Q: The target is a guanylate kinase-like domain-containing protein: MEAVTVKQVVVIAGPSGSGKNVVINEILKRYPNCARLVTATTRAMRPGEQEGVDYYFMSQEQFDEQLSAGNILEHRFVPALNTYYGTYLPDLAKRMSEGKIVFAQVDIEGARLLKSRYGATTIFIMPESLEQFRARLHVRNPEWSEIEFKARMKVTEQELHEHAPQYDYRIVNADGKLEDTLREVVEIMQKEGYNLST

The starting nanobody is: QVQLVESGGGLVQPGRSLRLSCAASGYTISRSVMAWYRQAPGKQRELVASITITVDTIYADSVKGRFTISRDNGKNTVYLQMNSLKPEDTAVYYCNVLSRDYWGQGTQVTVSS

Computed backbone of the complex, before any changes:
């Protein structure tokens, strides 16, 4: 007797500005059994925010404890806010226990871990071209110096050359083609055995 | 857990040199673009130098010819050699994994008579 394993974790990756957030947000609107992995933070909750929905709000001591326990997959510190943010694996467990398909945005090392541990399908969202991507990045970050743009473009070149080939799937998200991109993501998930609702 | 620890800062006279080090743990830097930023009092944090995995370098105009970024992947460490220091170089210097936005706590460099 073969056990049927329903997949519940999807990795969406891609360079900053590739449209990966828009793709995830649109899928969440259309498929109620999908959720985004919720981040842990050390900043205080703002008016209108909810624990476990917007973030898991922690003291610095609590965050350090979670990090030491291996519960923070990736983290960063934002000096201007004196705040840590971290990818929170216990949220993954919670969402899975609720029957959700969980979308995780992680780097290549996080993608390998989630694939190894949870059978996650990994999808890299490609920009249409480096020229298009640079133009988008300029619009989004007008305050950056030219050397910062240049350094950030080198990171993107590395991601496209070194990291993108290591993902299970690569999807181009071209300007004006979001519906095609969404269709491709949904088709991959169906092919890989995800139980998308309705 | 990822840690970046900067060291080598201090108080020096103009014209002197310092070498900053950034030791990484919990993360293998050989596969990342590494950078040094600095932040002077009341100023925005600015990119000083970056180095790719193929050792291509980028420098801010204000430091070009005086500063040299380098990496030793065997020691999981990035360096910033700072020569001909000027009072304008006074800042907290931060090491950064550019793709991941991992930051160290910084090391103070003060250039003053």
């Amino acid at each position: 007797m073969e056990a049927v394993t329903v997949k519940q974790v999807v990795v969406i990756a891609g360079p900053s500005g590739s449209g990966k957030n828009v793709v995830i947000n649109e899928i969440l609107k259309r498929y109620p059994n999908c959720a985004r992995l919720v981040t842990a933070t050390t900043r205080a909750m703002r008016p209108g925010e909810q624990e476990g929905v917007d973030y898991y709000f922690m003291s610095q001591e609590q965050f350090d404890e979670q990090l030491s326990a291996g519960n923070i997959l990736e983290h960063r510190f934002v000096p201007a806010l004196n705040t840590y943010y971290g990818t929170y694996l216990p949220d993954l467990a919670k969402r899975m226990s609720e029957g959700k398909i969980v979308f995780a945005q992680v780097d290549i090392e996080g993608a390998r871990l989630l694939k190894s541990r949870y059978g996650a399908t990994t999808i890299f969202i490609m920009p249409e071209s480096l020229e298009q991507f640079r133009a988008r990045l300029h619009v989004r970050n007008p305050e950056w110096s030219e050397i910062e743009f240049k350094a950030r473009m080198k990171v993107t070149e590395q991601e496209l050359h070194e990291h993108a080939p290591q993902y299970d799937y690569r999807i181009v998200n071209a300007d004006g083609k979001l519906e095609d991109t969404l269709r491709e993501v949904v088709e991959i998930m169906q092919k890989e055995g995800y139980n998308l609702s309705t | 857990q990822v840690q970046l620890v900067e060291s080598g800062g201090g108080l020096v006279q103009p014209g002197r040199s310092l070498r900053l080090s950034c030791a990484a743990s919990g993360y293998t830097i050989s596969r990342s673009v590494m950078a040094w930023y600095r932040q002077a009092p009341g100023k925005q944090r600015e990119l000083v130098a970056s180095i790719t995995i193929t050792v291509d370098t980028i420098y801010a105009d204000s430091v070009k010819g005086r500063f040299t970024i380098s990496r030793d992947n065997g020691k999981n460490t990035v360096y910033l050699q700072m020569n001909s220091l000027k009072p304008e170089d006074t800042a907290v210097y931060y090491c950064n994994v550019l793709s991941r936005d991992y930051w160290g706590q910084g090391t103070q460099v003060t250039v003053s008579s």

A: All structures and binding effects here come from computational prediction, not laboratory measurement.

Q: Numbering each chain sequentially, does the binder swap Y102R increase binding, decrease it or leave it unchanged?

A: Predicted binding is about unchanged, so the baseline stays. In CDR3, tyrosine rests against target H75. Arginine also reaches target R76, and both it and binder V2 hydrogen-bond to the H75 backbone, without evident benefit.

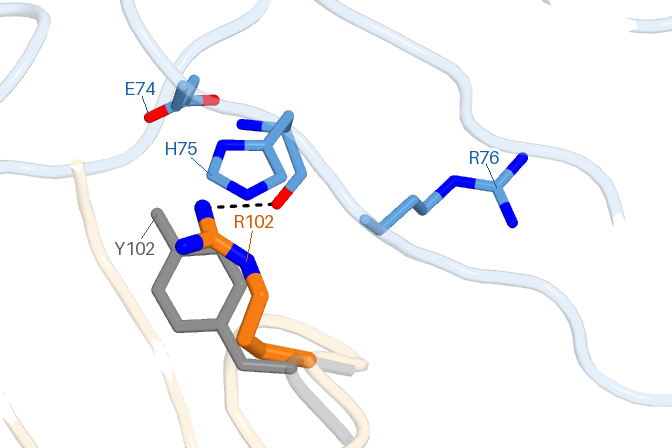
Y102R beside target E74, H75 and R76, with the old side chain gray, the new orange and target residues blue. These views use one predicted model apiece and draw its polar contacts as dashes; some don't hold up in repeat predictions, and the text doesn't count them.

Q: Suppose I58V goes in. Is binding predicted to drop?

A: Yes, so I58 stays. This CDR2 isoleucine lies against target I147, K150 and A151. Valine is one carbon smaller and may cover that helix less well, but the variant cannot be placed reliably on the target.

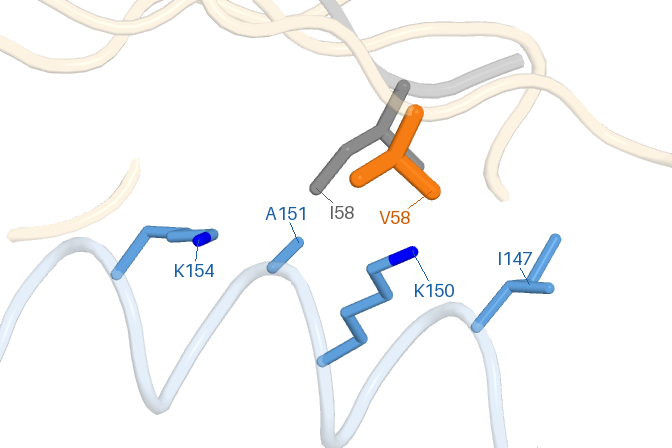
I58V beside target I147, K150, A151 and K154.

Q: Is R100Y+D101N better than the baseline, worse or the same?

A: Worse, by prediction, and it is discarded. In CDR3, R100 forms salt bridges with target E74 and D107, while D101 touches target R76. Removing both charges may spoil that match, though there is no dependable pose and neither swap is isolated.

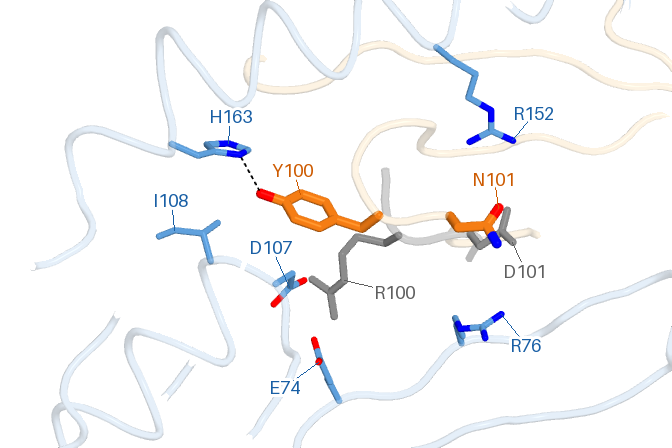
R100Y+D101N near target E74, R76, D107 and R152.

Q: Up, down or flat: binding after R31P+L98V?

A: Down, as modelled, so neither is kept. The backbone of CDR1's R31 hydrogen-bonds to target Q158. CDR3's L98 nestles against target A151, R152 and V155, its backbone bonding to R152. Proline constrains backbones and valine has less reach, but the binding pose is too uncertain to show what matters.

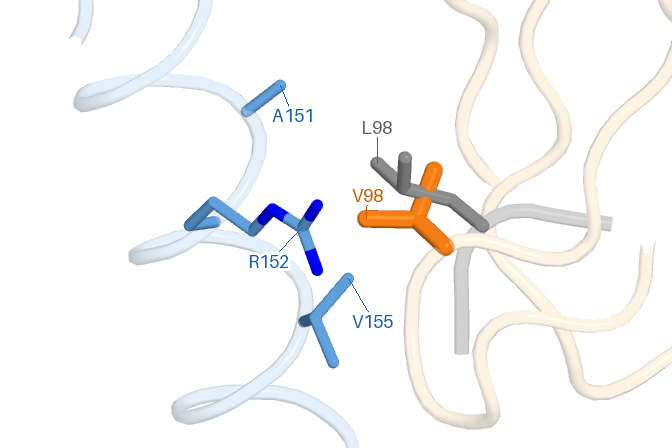
L98V beside target A151, R152 and V155.

Q: What's the verdict on I53L+Y102L?

A: Indifferent: no real predicted change, and the baseline holds. In CDR2, leucine keeps I53's contact with target Q158 but loses E162. L102 gives up tyrosine's contact with target H75. Those contacts appear dispensable here.

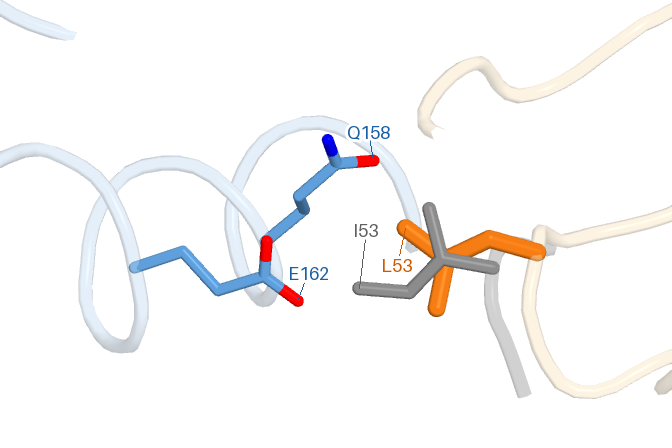
I53L beside target Q158 and E162.

Q: How would you classify the effect of R31N+S50M+R100H+Y102P?

A: Predicted binding decreases, so the set is dropped. No trustworthy pose emerges. Mostly neutral histidine may forfeit R100's salt bridges, and proline may distort CDR3 near target H75. However, R31 contacts target Q158 and CDR2's S50 grazes target A151, so any of the swaps could contribute.

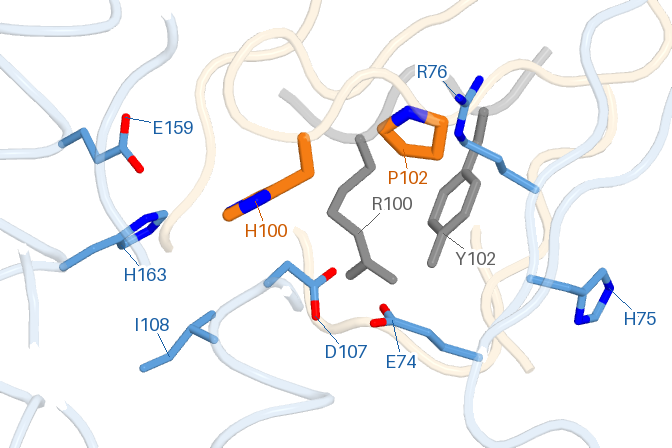
R100H+Y102P near target E74, H75, R76 and D107.

Q: With I53T, is binding predicted to drop?

A: No, it's predicted to rise, making this the baseline. Isoleucine leans on target Q158 and E162, whereas threonine hydrogen-bonds to E162. A small hydroxyl-bearing side chain plausibly suits this polar patch better than isoleucine or leucine.

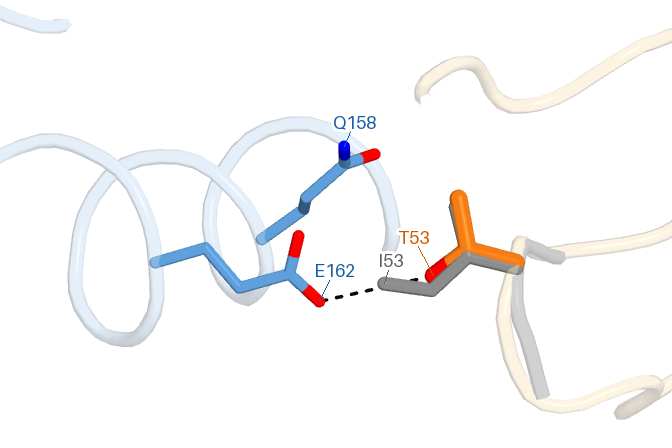
I53T beside target Q158 and E162.

Q: Is S50F better, worse or the same?

A: Predicted worse, so serine stays. It only grazes target A151, while phenylalanine covers I147, K150 and A151. Binder D101 gains a salt bridge with target R76, but binder I58 loses target K150 and A151, and binder L98 loses target R152. The ring may compete with I58 for space.

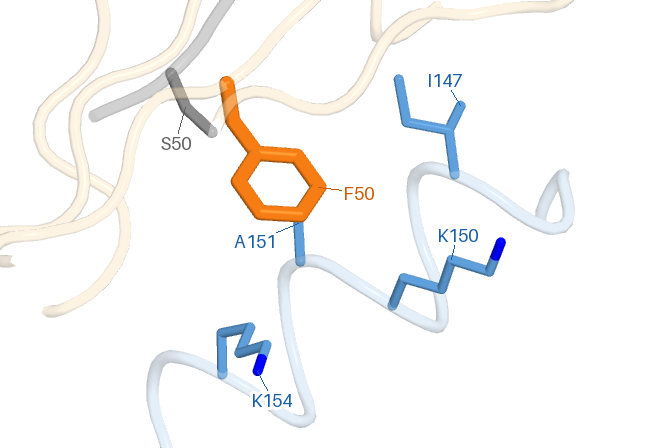
S50F beside target I147, K150, A151 and K154.

Q: Up, down or flat after R100K+Y102L?

A: Up by a large predicted margin, and both swaps join the baseline. Beforehand, binder R100 touches target E74 and pairs with D107, binder Y102 lies against target H75 and R76, and both hydrogen-bond to the H75 backbone. K100 keeps just the D107 salt bridge, and L102 only brushes H75 and R76.

Meanwhile, binder D101 gains a salt bridge with target R76, and framework W103 bonds to the backbone of target F77. The loop may settle more favorably, though neither swap can take sole credit.

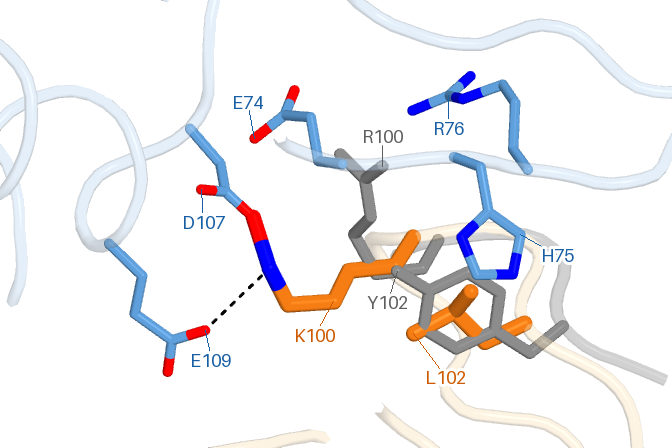
R100K+Y102L near target E74, H75, R76, D107 and E109.

Q: What's the verdict on I58D+K100R?

A: Unfavorable: weaker predicted binding, so the baseline stands. Aspartate loses isoleucine's contact with target A151 but forms salt bridges with K150 and K154. Arginine keeps the bridge to target D107 and touches E74. These contacts don't readily explain the decline.

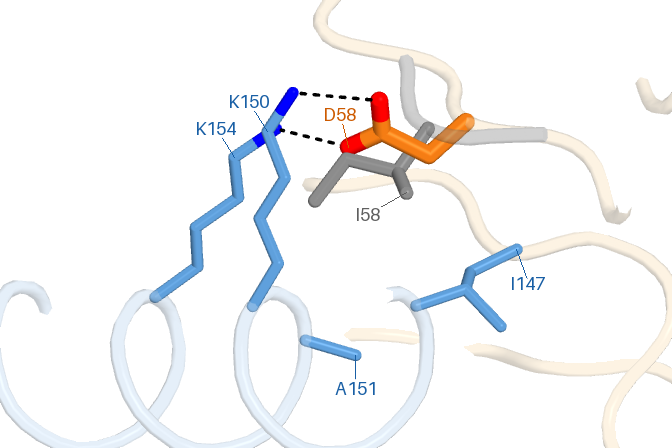
I58D beside target I147, K150, A151 and K154.

Q: On this baseline, does S50F increase binding, decrease it or leave it unchanged?

A: Computed binding decreases, and the swap is left out. The ring replaces serine's glancing contact by spreading over target I147, K150, A151 and K154. Binder I58 again loses K150 and A151, consistent with crowding, and binder D101 loses its backbone hydrogen bond with target F77.

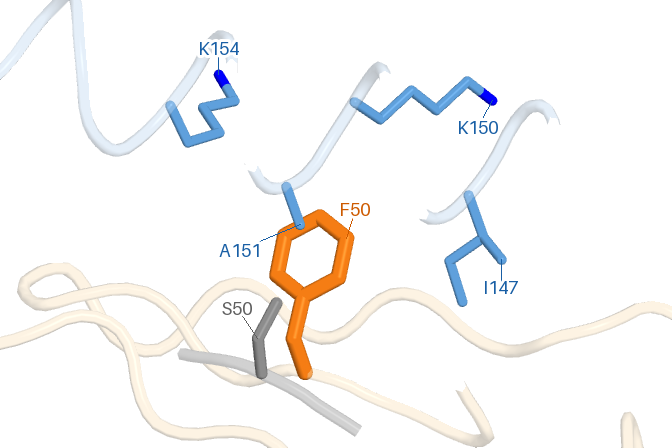
S50F near target I147, K150, A151 and K154.

Q: Assume V33I is introduced. Is binding expected to drop?

A: No, it's expected to rise, and the swap is carried forward. This CDR1 residue keeps its contact with target V155 and now reaches K154, while framework Y37 gains a hydrogen bond to target R152. The extra carbon probably fills space along the helix.

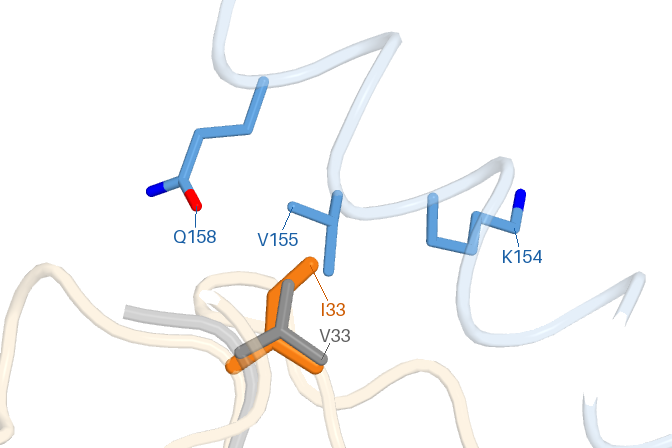
V33I beside target K154, V155 and Q158.

Q: Is S50F+I58D+S99A+D101Y better, worse or the same?

A: Better in the prediction, so all four enter the baseline. F50 covers target I147, K150, A151 and K154, while D58 trades isoleucine's packing for a salt bridge with K150. Removing I58 may make room for the ring.

In CDR3, A99 touches target V155 as serine does. Y101 loses aspartate's salt bridges with target R76 and R152, but lies against both arginines and keeps the backbone bond to target F77. No swap's share of the gain is isolated.

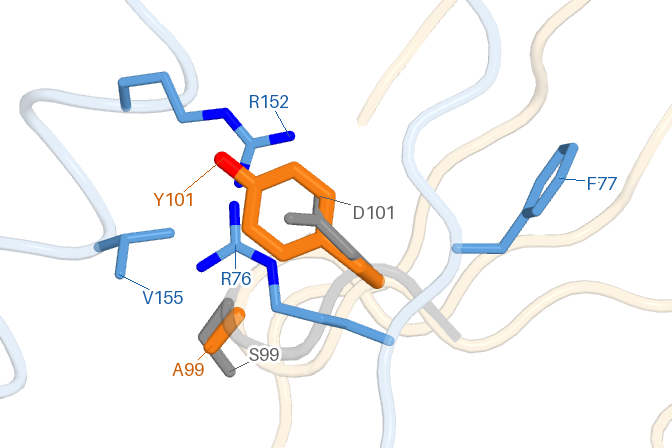
D101Y+S99A near target R76, F77, R152 and V155.

Q: Up, down or flat after I33L?

A: Roughly flat, as computed, so I33 stays. Leucine adds target Q158 to the K154 and V155 contacts, but binder L98 loses its packing against target R152 and V155, and binder A99 loses V155. The changes may cancel.

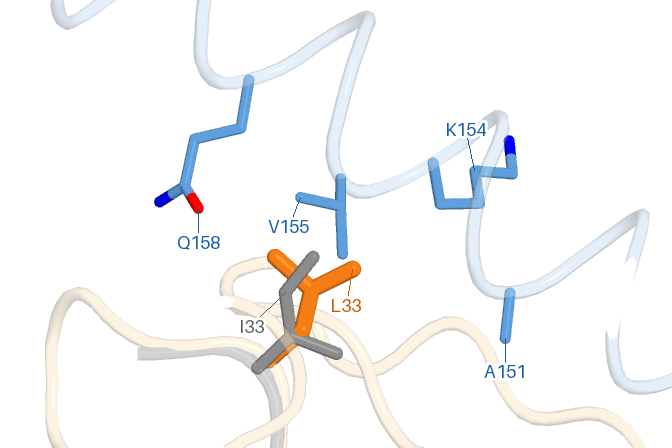
I33L beside target A151, K154, V155 and Q158.

Q: What's the verdict on Y59I?

A: Indifferent: no real change is predicted, and Y59 stays. Either side chain at this CDR2 position only skims target I147, so probably little is at stake.

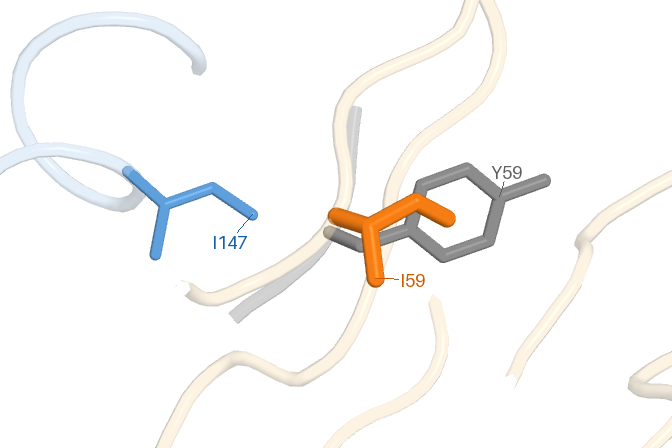
Y59I beside target I147.

Q: Which design is best overall?

A: The one carrying V33I+S50F+I53T+I58D+S99A+R100K+D101Y+Y102L, with a confidently modelled interface and far better predicted binding than the start: QVQLVESGGGLVQPGRSLRLSCAASGYTISRSIMAWYRQAPGKQRELVAFITTTVDTDYADSVKGRFTISRDNGKNTVYLQMNSLKPEDTAVYYCNVLAKYLWGQGTQVTVSS

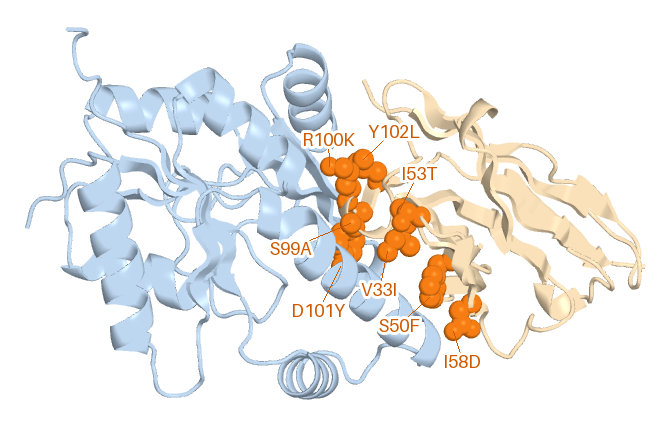
The final complex, with the target pale blue, the binder pale orange and side chains that differ from the start as orange spheres.

Q: What does this target want from a binder?

A: The predictions favor hydrophobic cover along the target helix from I147 to V155, supplied by binder I33, L47, F50, L98 and A99. Polar partners border it: binder D58 pairs with target K150, binder Y37 bonds to target E148 and R152, and the backbone of binder R31 meets target Q158. Small, polar threonine is preferred at binder position 53, although its bond to target E162 is not evident in the final complex.

In CDR3, they favor a combination of K100 facing acidic target D107 and E109, aromatic Y101 against target R76 and R152, and L102 beside target H75. Binder Y101 and W103 both bond to the backbone of target F77.

They disfavor F50 alongside I58, shortening I58 to valine, and the tested combinations that remove position 100's positive charge or put proline into contacting loops. Extra contacts alone are a poor guide, since a new side chain can displace its neighbors' contacts.